# Designing a minibinder for a bacterial DNA-packaging protein

The target is a bacterial DNA-packaging protein, or possibly one domain of it.

Target sequence: MLVTLDEAKLYLKVDCDTDDSLITSCINSAEELCEDILRFPLIEFVEVPETVKQAALYAIGNLYEQRETVDMHSMIDLMKRLLFAYRKEGW

Starting binder sequence: SRPPVRRIMRRIIDGDPDLTVAEIEGAFALAERGARIALREHGPDSFEYLFNVIAINAIRQELARIAAQ

Structure prediction before any mutation:
């Protein structure tokens, strides 16, 4: 995981452990979306750019707050814009 | 089940011009079934459930976009 549970909880302003399982699931889902957009695994970054971390946190926030009502098109669009500089050449 | 849905999700994200409505509808059906199984077996907070919900929402919105063209 590129985003830690503590980092996600700080971003979400969550200060209890009740939702740790859900937040962990949101982290895993957000990071997989980032990989799908980038077309390569996040572990290949030597040092993960802050912008990539912000894209993941943005997705985590939407998934945690909205769940089944998330606007996937808008969320993915913004993530693509944030991740543009790091995608593999030849997209 | 997950690899086929994820493959279609990737093609939606990429805007693949060869992606057919039939392929998208097939992925939607798989994601709906996967969500029901994951909810029953792993609960509403599980990665398995959440990922299928993500796929359902992305696919539903893509079908709506195509219908509006």
């Amino acid at each position: 995981m590129l985003v830690t549970l503590d980092e996600a909880k700080l971003y979400l302003k969550v200060d209890c452990d009740t939702d740790d399982s859900l937040i962990t699931s949101c982290i895993n889902s957000a990071e997989e979306l980032c990989e799908d957009i980038l077309r390569f695994p996040l572990i290949e970054f030597v040092e993960v750019p802050e912008t990539v971390k912000q894209a993941a946190l943005y997705a985590i926030g939407n998934l945690y707050e909205q769940r089944e009502t998330v606007d996937m098109h808008s969320m993915i669009d913004l993530m693509k814009r944030l991740l543009f500089a790091y995608r593999k050449e030849g997209w | 089940s997950r690899p086929p849905v994820r493959r279609i999700m990737r093609r939606i994200i990429d805007g693949d011009p060869d992606l057919t409505v039939a392929e998208i509808e097939g992925a939607f059906a798989l994601a709906e079934r996967g969500a029901r199984i994951a909810l029953r077996e792993h609960g509403p907070d599980s990665f398995e459930y959440l990922f299928n919900v993500i796929a359902i929402n992305a696919i539903r919105q893509e079908l709506a976009r195509i219908a509006a063209q």

All structures and binding effects here are computed predictions that would need testing by experiment.

## 1. What do R10Q, I13Y and D14K do together?

The predicted effect is strongly negative, so the starting design stays. In its first helix, R10 lies against target D36 and R39, I13 against I37 and I76, and D14 forms a salt bridge with R39. The variant cannot be placed reliably. Lysine may repel R39 and tyrosine may crowd a hydrophobic patch, but their effects cannot be separated.

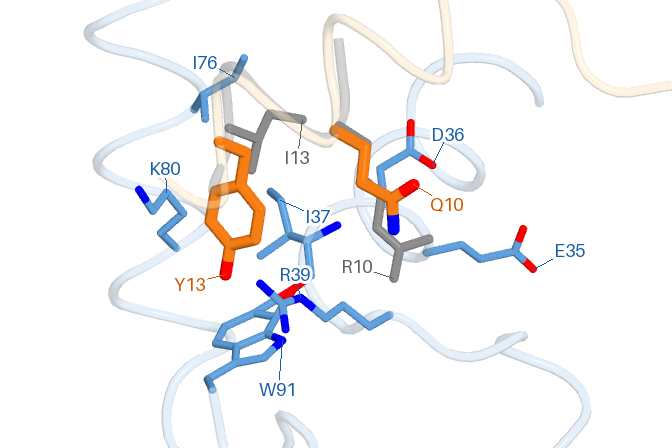
I13Y and R10Q, overlaid on the earlier pose near target D36, I37 and R39, with old side chains gray, new ones orange and target residues blue. These views use one predicted model apiece and draw its polar contacts as dashes; the text goes by what most predictions agree on, which may be fewer bonds.

## 2. How does D45L fare?

It comes out behind the starting design in the prediction and is dropped. The binder's loop residue D45 rests on target L22 and makes a backbone hydrogen bond with S25. Leucine could in principle do both, but with no dependable model of the complex, the loss is unexplained.

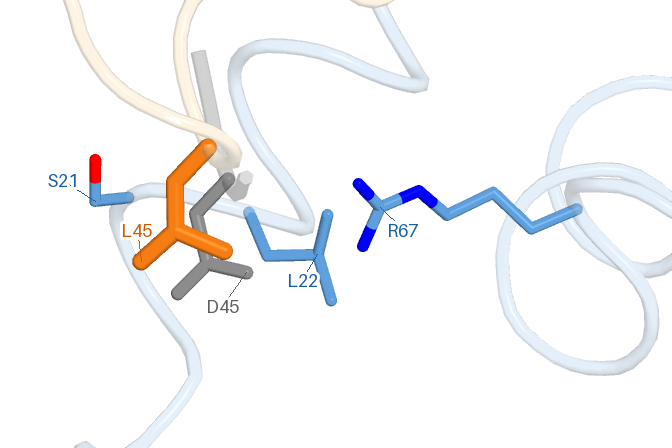
D45L beside target S21, L22 and R67.

## 3. What follows from R10D, S46N and N57W?

The variant is far inferior by the score and is set aside. Binder N57, in the third helix, originally hydrogen-bonds to the backbone of target E68, while S46 only grazes S25. The new binding geometry is uncertain. Tryptophan may break the E68 bond, and aspartate at position 10 may repel target D36.

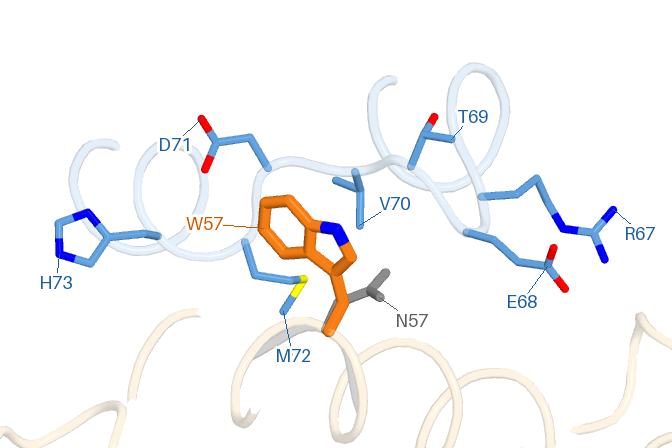
N57W, overlaid on the earlier pose near target E68, V70 and M72.

## 4. What does N57D do alone?

It falls far behind the starting design in the prediction, without a reliable pose, and is discarded. Aspartate is about the size of asparagine but lacks its hydrogen-bond donor. It probably forfeits the bond to the target's E68 backbone while putting negative charge beside that glutamate.

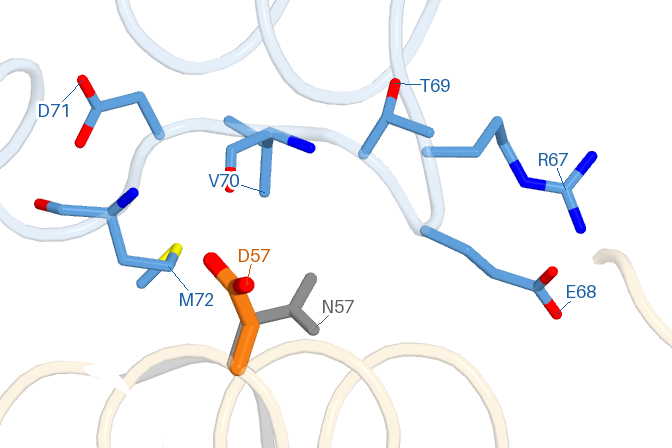
N57D, overlaid on the earlier pose beside target R67, E68 and T69.

## 5. How does Q61Y compare with the starting design?

By the model, it is less likely to bind, so glutamine stays. Binder Q61 hydrogen-bonds to the backbone of target V70, M72 and H73. Where tyrosine would sit is unclear, but its rigid ring seems unlikely to reproduce the bonds of a flexible amide.

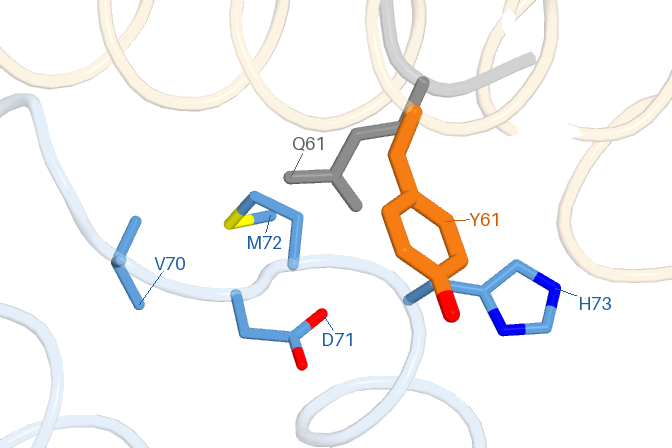
Q61Y near target V70, D71, M72 and H73.

## 6. What happens with A58Y?

The predicted effect is strongly positive, making this the best design so far. Alanine in the binder's third helix reaches only target M72, whereas tyrosine also covers H73 and I76, probably filling unused space. Nearby, binder E62 gains packing and a backbone hydrogen bond with H73, and Q61 shifts its packing from M72 to H73.

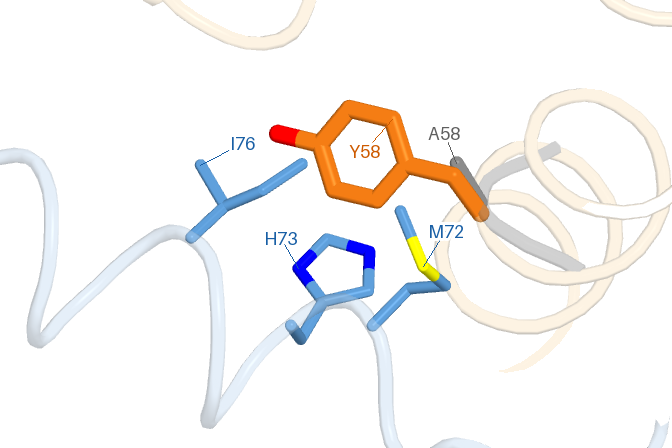
A58Y beside target M72, H73 and I76.

## 7. How do S46N, Y58A and E62S fare together?

They come out far behind in the prediction and are not kept. The variant has no trustworthy pose. Removing the binder's Y58 ring from target M72, H73 and I76 is a likely cause, given round 6, although shortening E62 beside H73 or changing loop residue S46 may contribute.

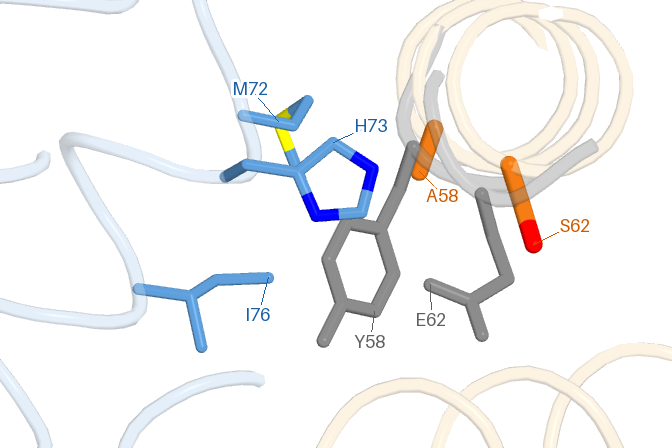
Y58A and E62S near target M72, H73 and I76.

## 8. What does Q61Y do with Y58 in place?

It is far inferior by the score, and Q61 is retained. Tyrosine still leans on target H73 but loses glutamine's contact with D71 and its bonds to the M72 and H73 backbone. Binder E62 also lets go of H73. Ring packing appears to be a poor substitute for this polar network.

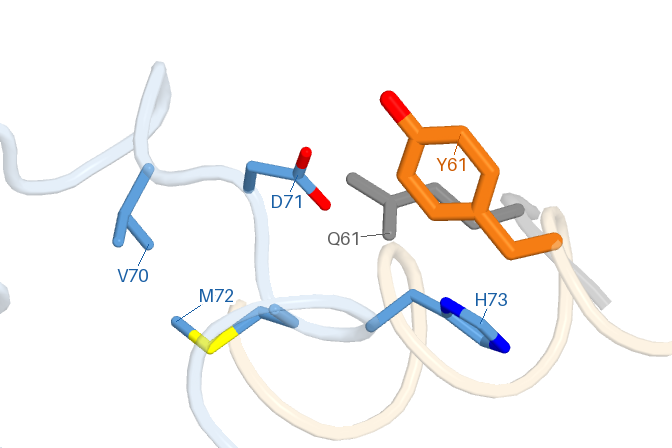
Q61Y alongside target V70, D71, M72 and H73.

## 9. What is the effect of F51R?

The model rates it much more likely to bind, and R51 joins Y58 in the best design so far. Phenylalanine in the third helix only brushes target S29 and E32, while arginine forms a salt bridge with E32. An underused hydrophobic ring thus gives way to a charge that seems better suited to this acidic surface.

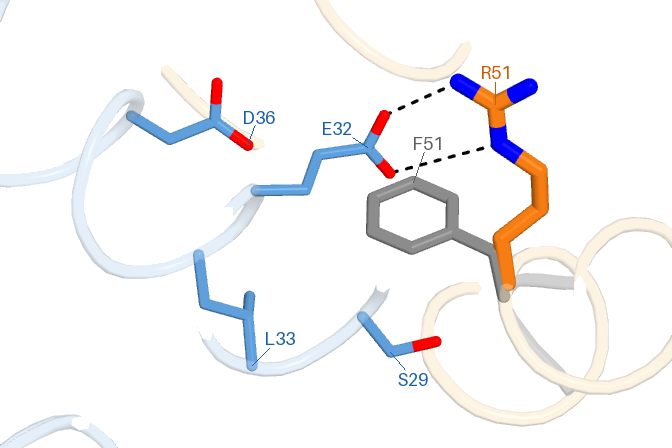
F51R near target S29, E32, L33 and D36.

## 10. Where does R65Q rank?

It is about level in the prediction, so R65 stays. Both side chains only skim target H73, which suggests that the binder's charge here matters little.

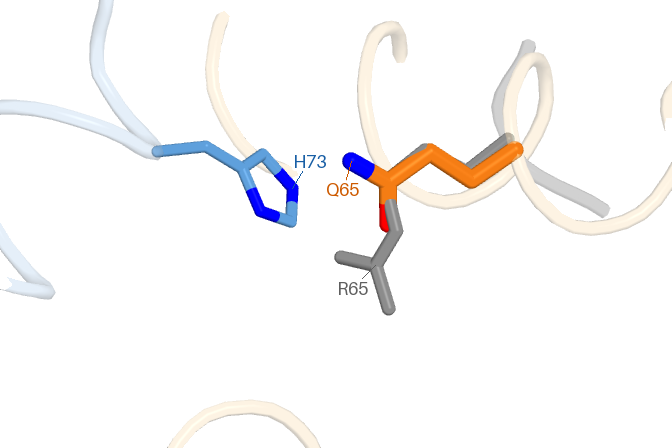
R65Q beside target H73.

## 11. What comes of M9I, R10W and I24L?

The combination is superior by the score, and all three mutations carry forward. Binder W10 replaces arginine's salt bridge to target D36 with a hydrogen bond, and adds packing and a backbone hydrogen bond with R39. Position 9 trades a faint contact with L33 for one with D36, and position 24 has no lasting target contact.

Elsewhere, binder I13 gains contact with D36 and Q61 with V70 and M72, while R6 loses its E32 salt bridge, I54 its M72 contact and Q61 its D71 bond. Tryptophan may help by offering R39 a broad, uncharged face, but no mutation can be credited alone.

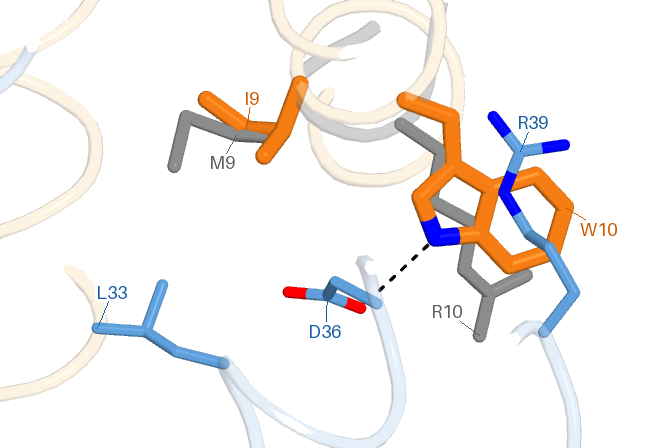
R10W and M9I near target L33, D36 and R39.

## 12. How does Q61H fare?

The predicted effect is negative, and glutamine remains. Binder Q61 bonds to the backbone of target V70 and M72, whereas histidine makes only glancing contacts there. Binder E62 also loses its hydrogen bond to H73. Although polar, histidine probably lacks the reach and geometry this site needs.

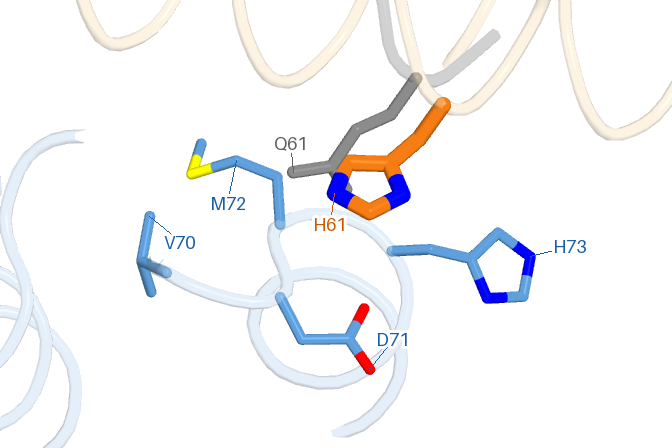
Q61H near target V70, D71, M72 and H73.

## 13. What do I13F, D45L and N57M do together?

By the model, the variant is much less likely to bind, and it is dropped. Binder F13 packs against target I76 instead of K80, and L45 keeps the loop's contacts. M57 touches E68 and M72 but loses the hydrogen bond to the E68 backbone. That loss fits round 4, though the bulkier F13 could also matter.

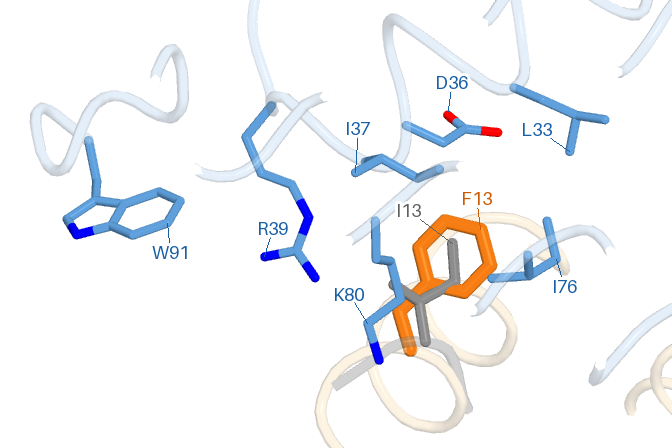
I13F among target D36, I37, I76 and K80.

## 14. What does D45L alone do to the best design so far?

The two are about equal by the score, so D45 stays. Leucine preserves the contact with target L22 and the backbone hydrogen bond with S25. This points to I13F, N57M or both as the trouble in round 13. The contrast with round 2 suggests that a mutation's effect depends on the surrounding design.

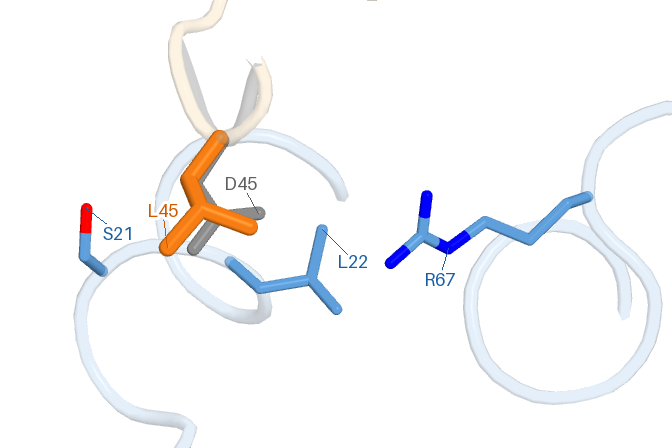
D45L near target S21, L22 and R67.

## 15. What happens with D45N, Y58H and R65N?

The predicted effect is roughly neutral, and none is adopted. Binder N45 keeps the loop's contacts, and H58 still covers target M72 and I76, but positions 58 and 65 both lose H73. Binder I13 gains contact with I76 and I54 with M72, which may compensate. A smaller ring at 58 seems tolerable in this combination.

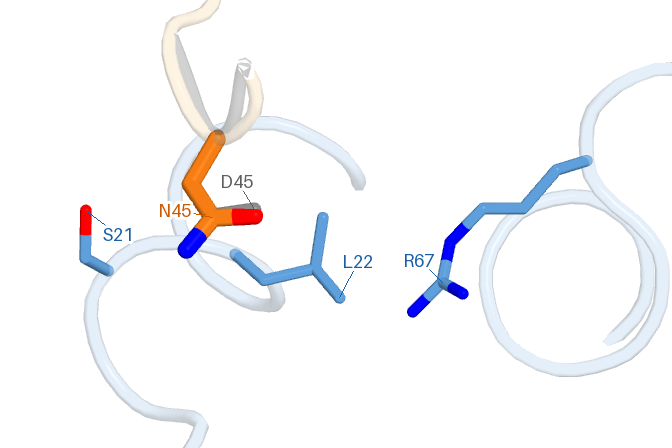
D45N beside target S21, L22 and R67.

## 16. Where does I13T rank?

It comes out behind in the prediction, leaving I13 in place. Threonine keeps the backbone hydrogen bond with target K80 but exchanges packing on D36, I37 and K80 for I76. Being smaller and more polar, it probably covers this partly hydrophobic patch less well.

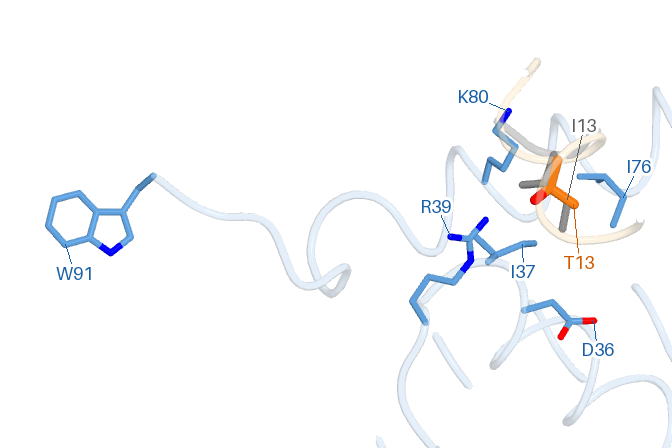
I13T among target D36, I37, I76 and K80.

## 17. What is the effect of P44D?

The model finds it about as likely to bind, and proline stays. The binder's loop loses a backbone hydrogen bond with target R67, which aspartate scarcely reaches. Neighboring D45 gains a hydrogen bond to target S21, perhaps offsetting the loss.

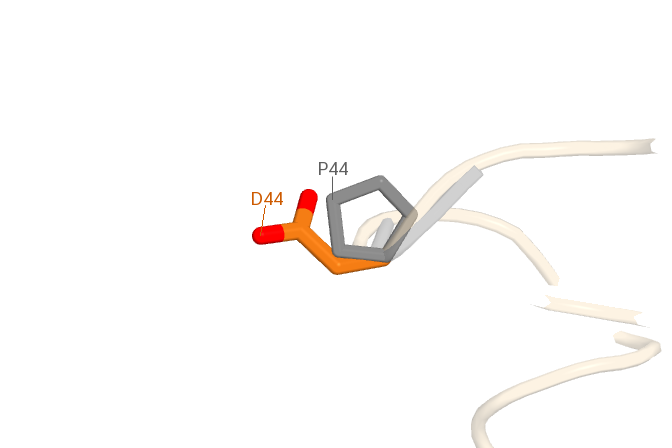
P44D, with no target residue close enough to be drawn.

## 18. How does E62Q compare?

The prediction hardly changes, so E62 is kept. Glutamate and glutamine both rest against target H73 and hydrogen-bond to it, suggesting that this contact does not need a negative charge.

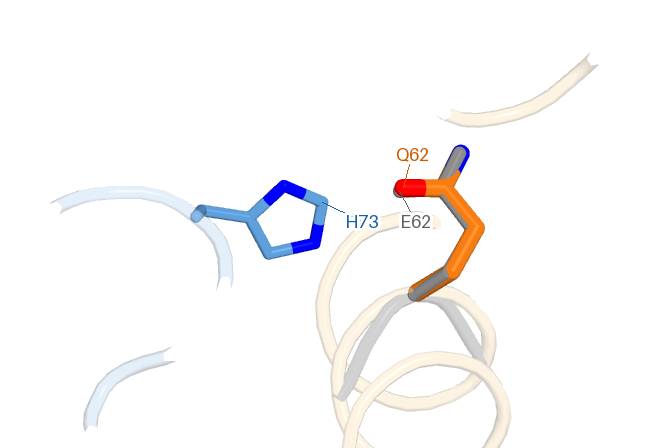
E62Q beside target H73.

## 19. What does R6Y do?

It is inferior by the score and is not adopted. Binder R6 lies across target E32 and D36 and forms a salt bridge with D36, while tyrosine retains only the D36 packing. Binder R2 takes over the E32 contact and the salt bridge, apparently without making up the difference.

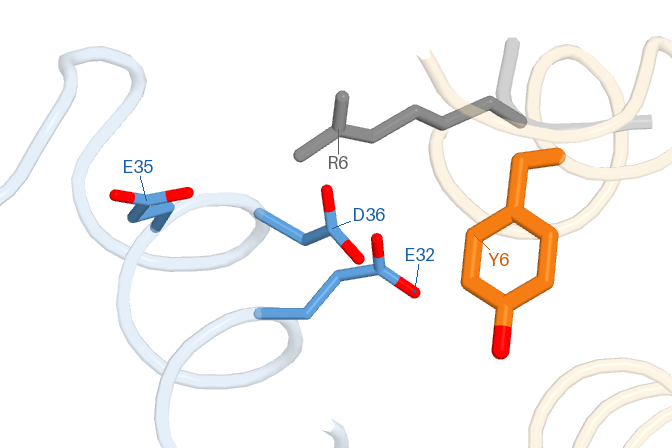
R6Y near target E32, E35 and D36.

## Which design ranks best overall?

The round 11 design, carrying M9I, R10W, I24L, F51R and A58Y, comes out far ahead of the start in the prediction and has a confidently modelled interface.

Final sequence: SRPPVRRIIWRIIDGDPDLTVAELEGAFALAERGARIALREHGPDSFEYLRNVIAINYIRQELARIAAQ

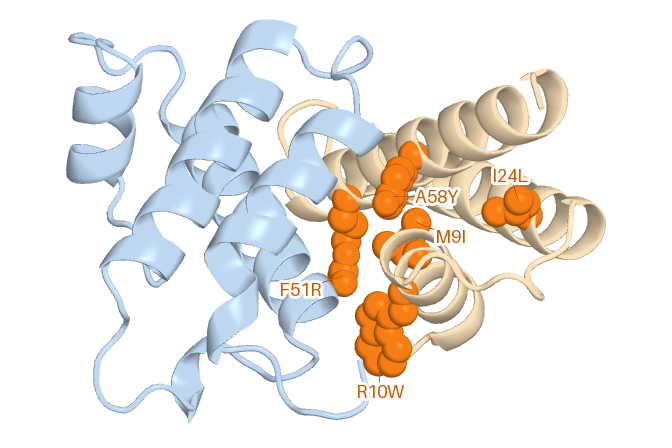
The final complex, with the target pale blue, the binder pale orange and side chains that differ from the start as orange spheres.

## What does this target want from a binder?

The predictions most clearly favor a ring at binder position 58, over target M72 and I76, and arginine at 51, paired with target E32. They also favor the amides N57 and Q61, which hydrogen-bond to the target's backbone between E68 and M72. Binder F47, L50 and I54 supply further packing, though none is varied here.

In the first helix, the predictions prefer arginine at 6 for target D36 and isoleucine at 13 beside I37. W10 and D14, both facing target R39, have support only from combined mutations. Positions 44, 62 and 65 tolerate the changes tried singly, as does 45 in the final design.

The changes to avoid, by the model, are rings at 61, an acid at 57, threonine at 13 and tyrosine at 6. More tentatively, the predictions also disfavor large hydrophobic residues at 57, aromatics at 13 and a positive charge at 14.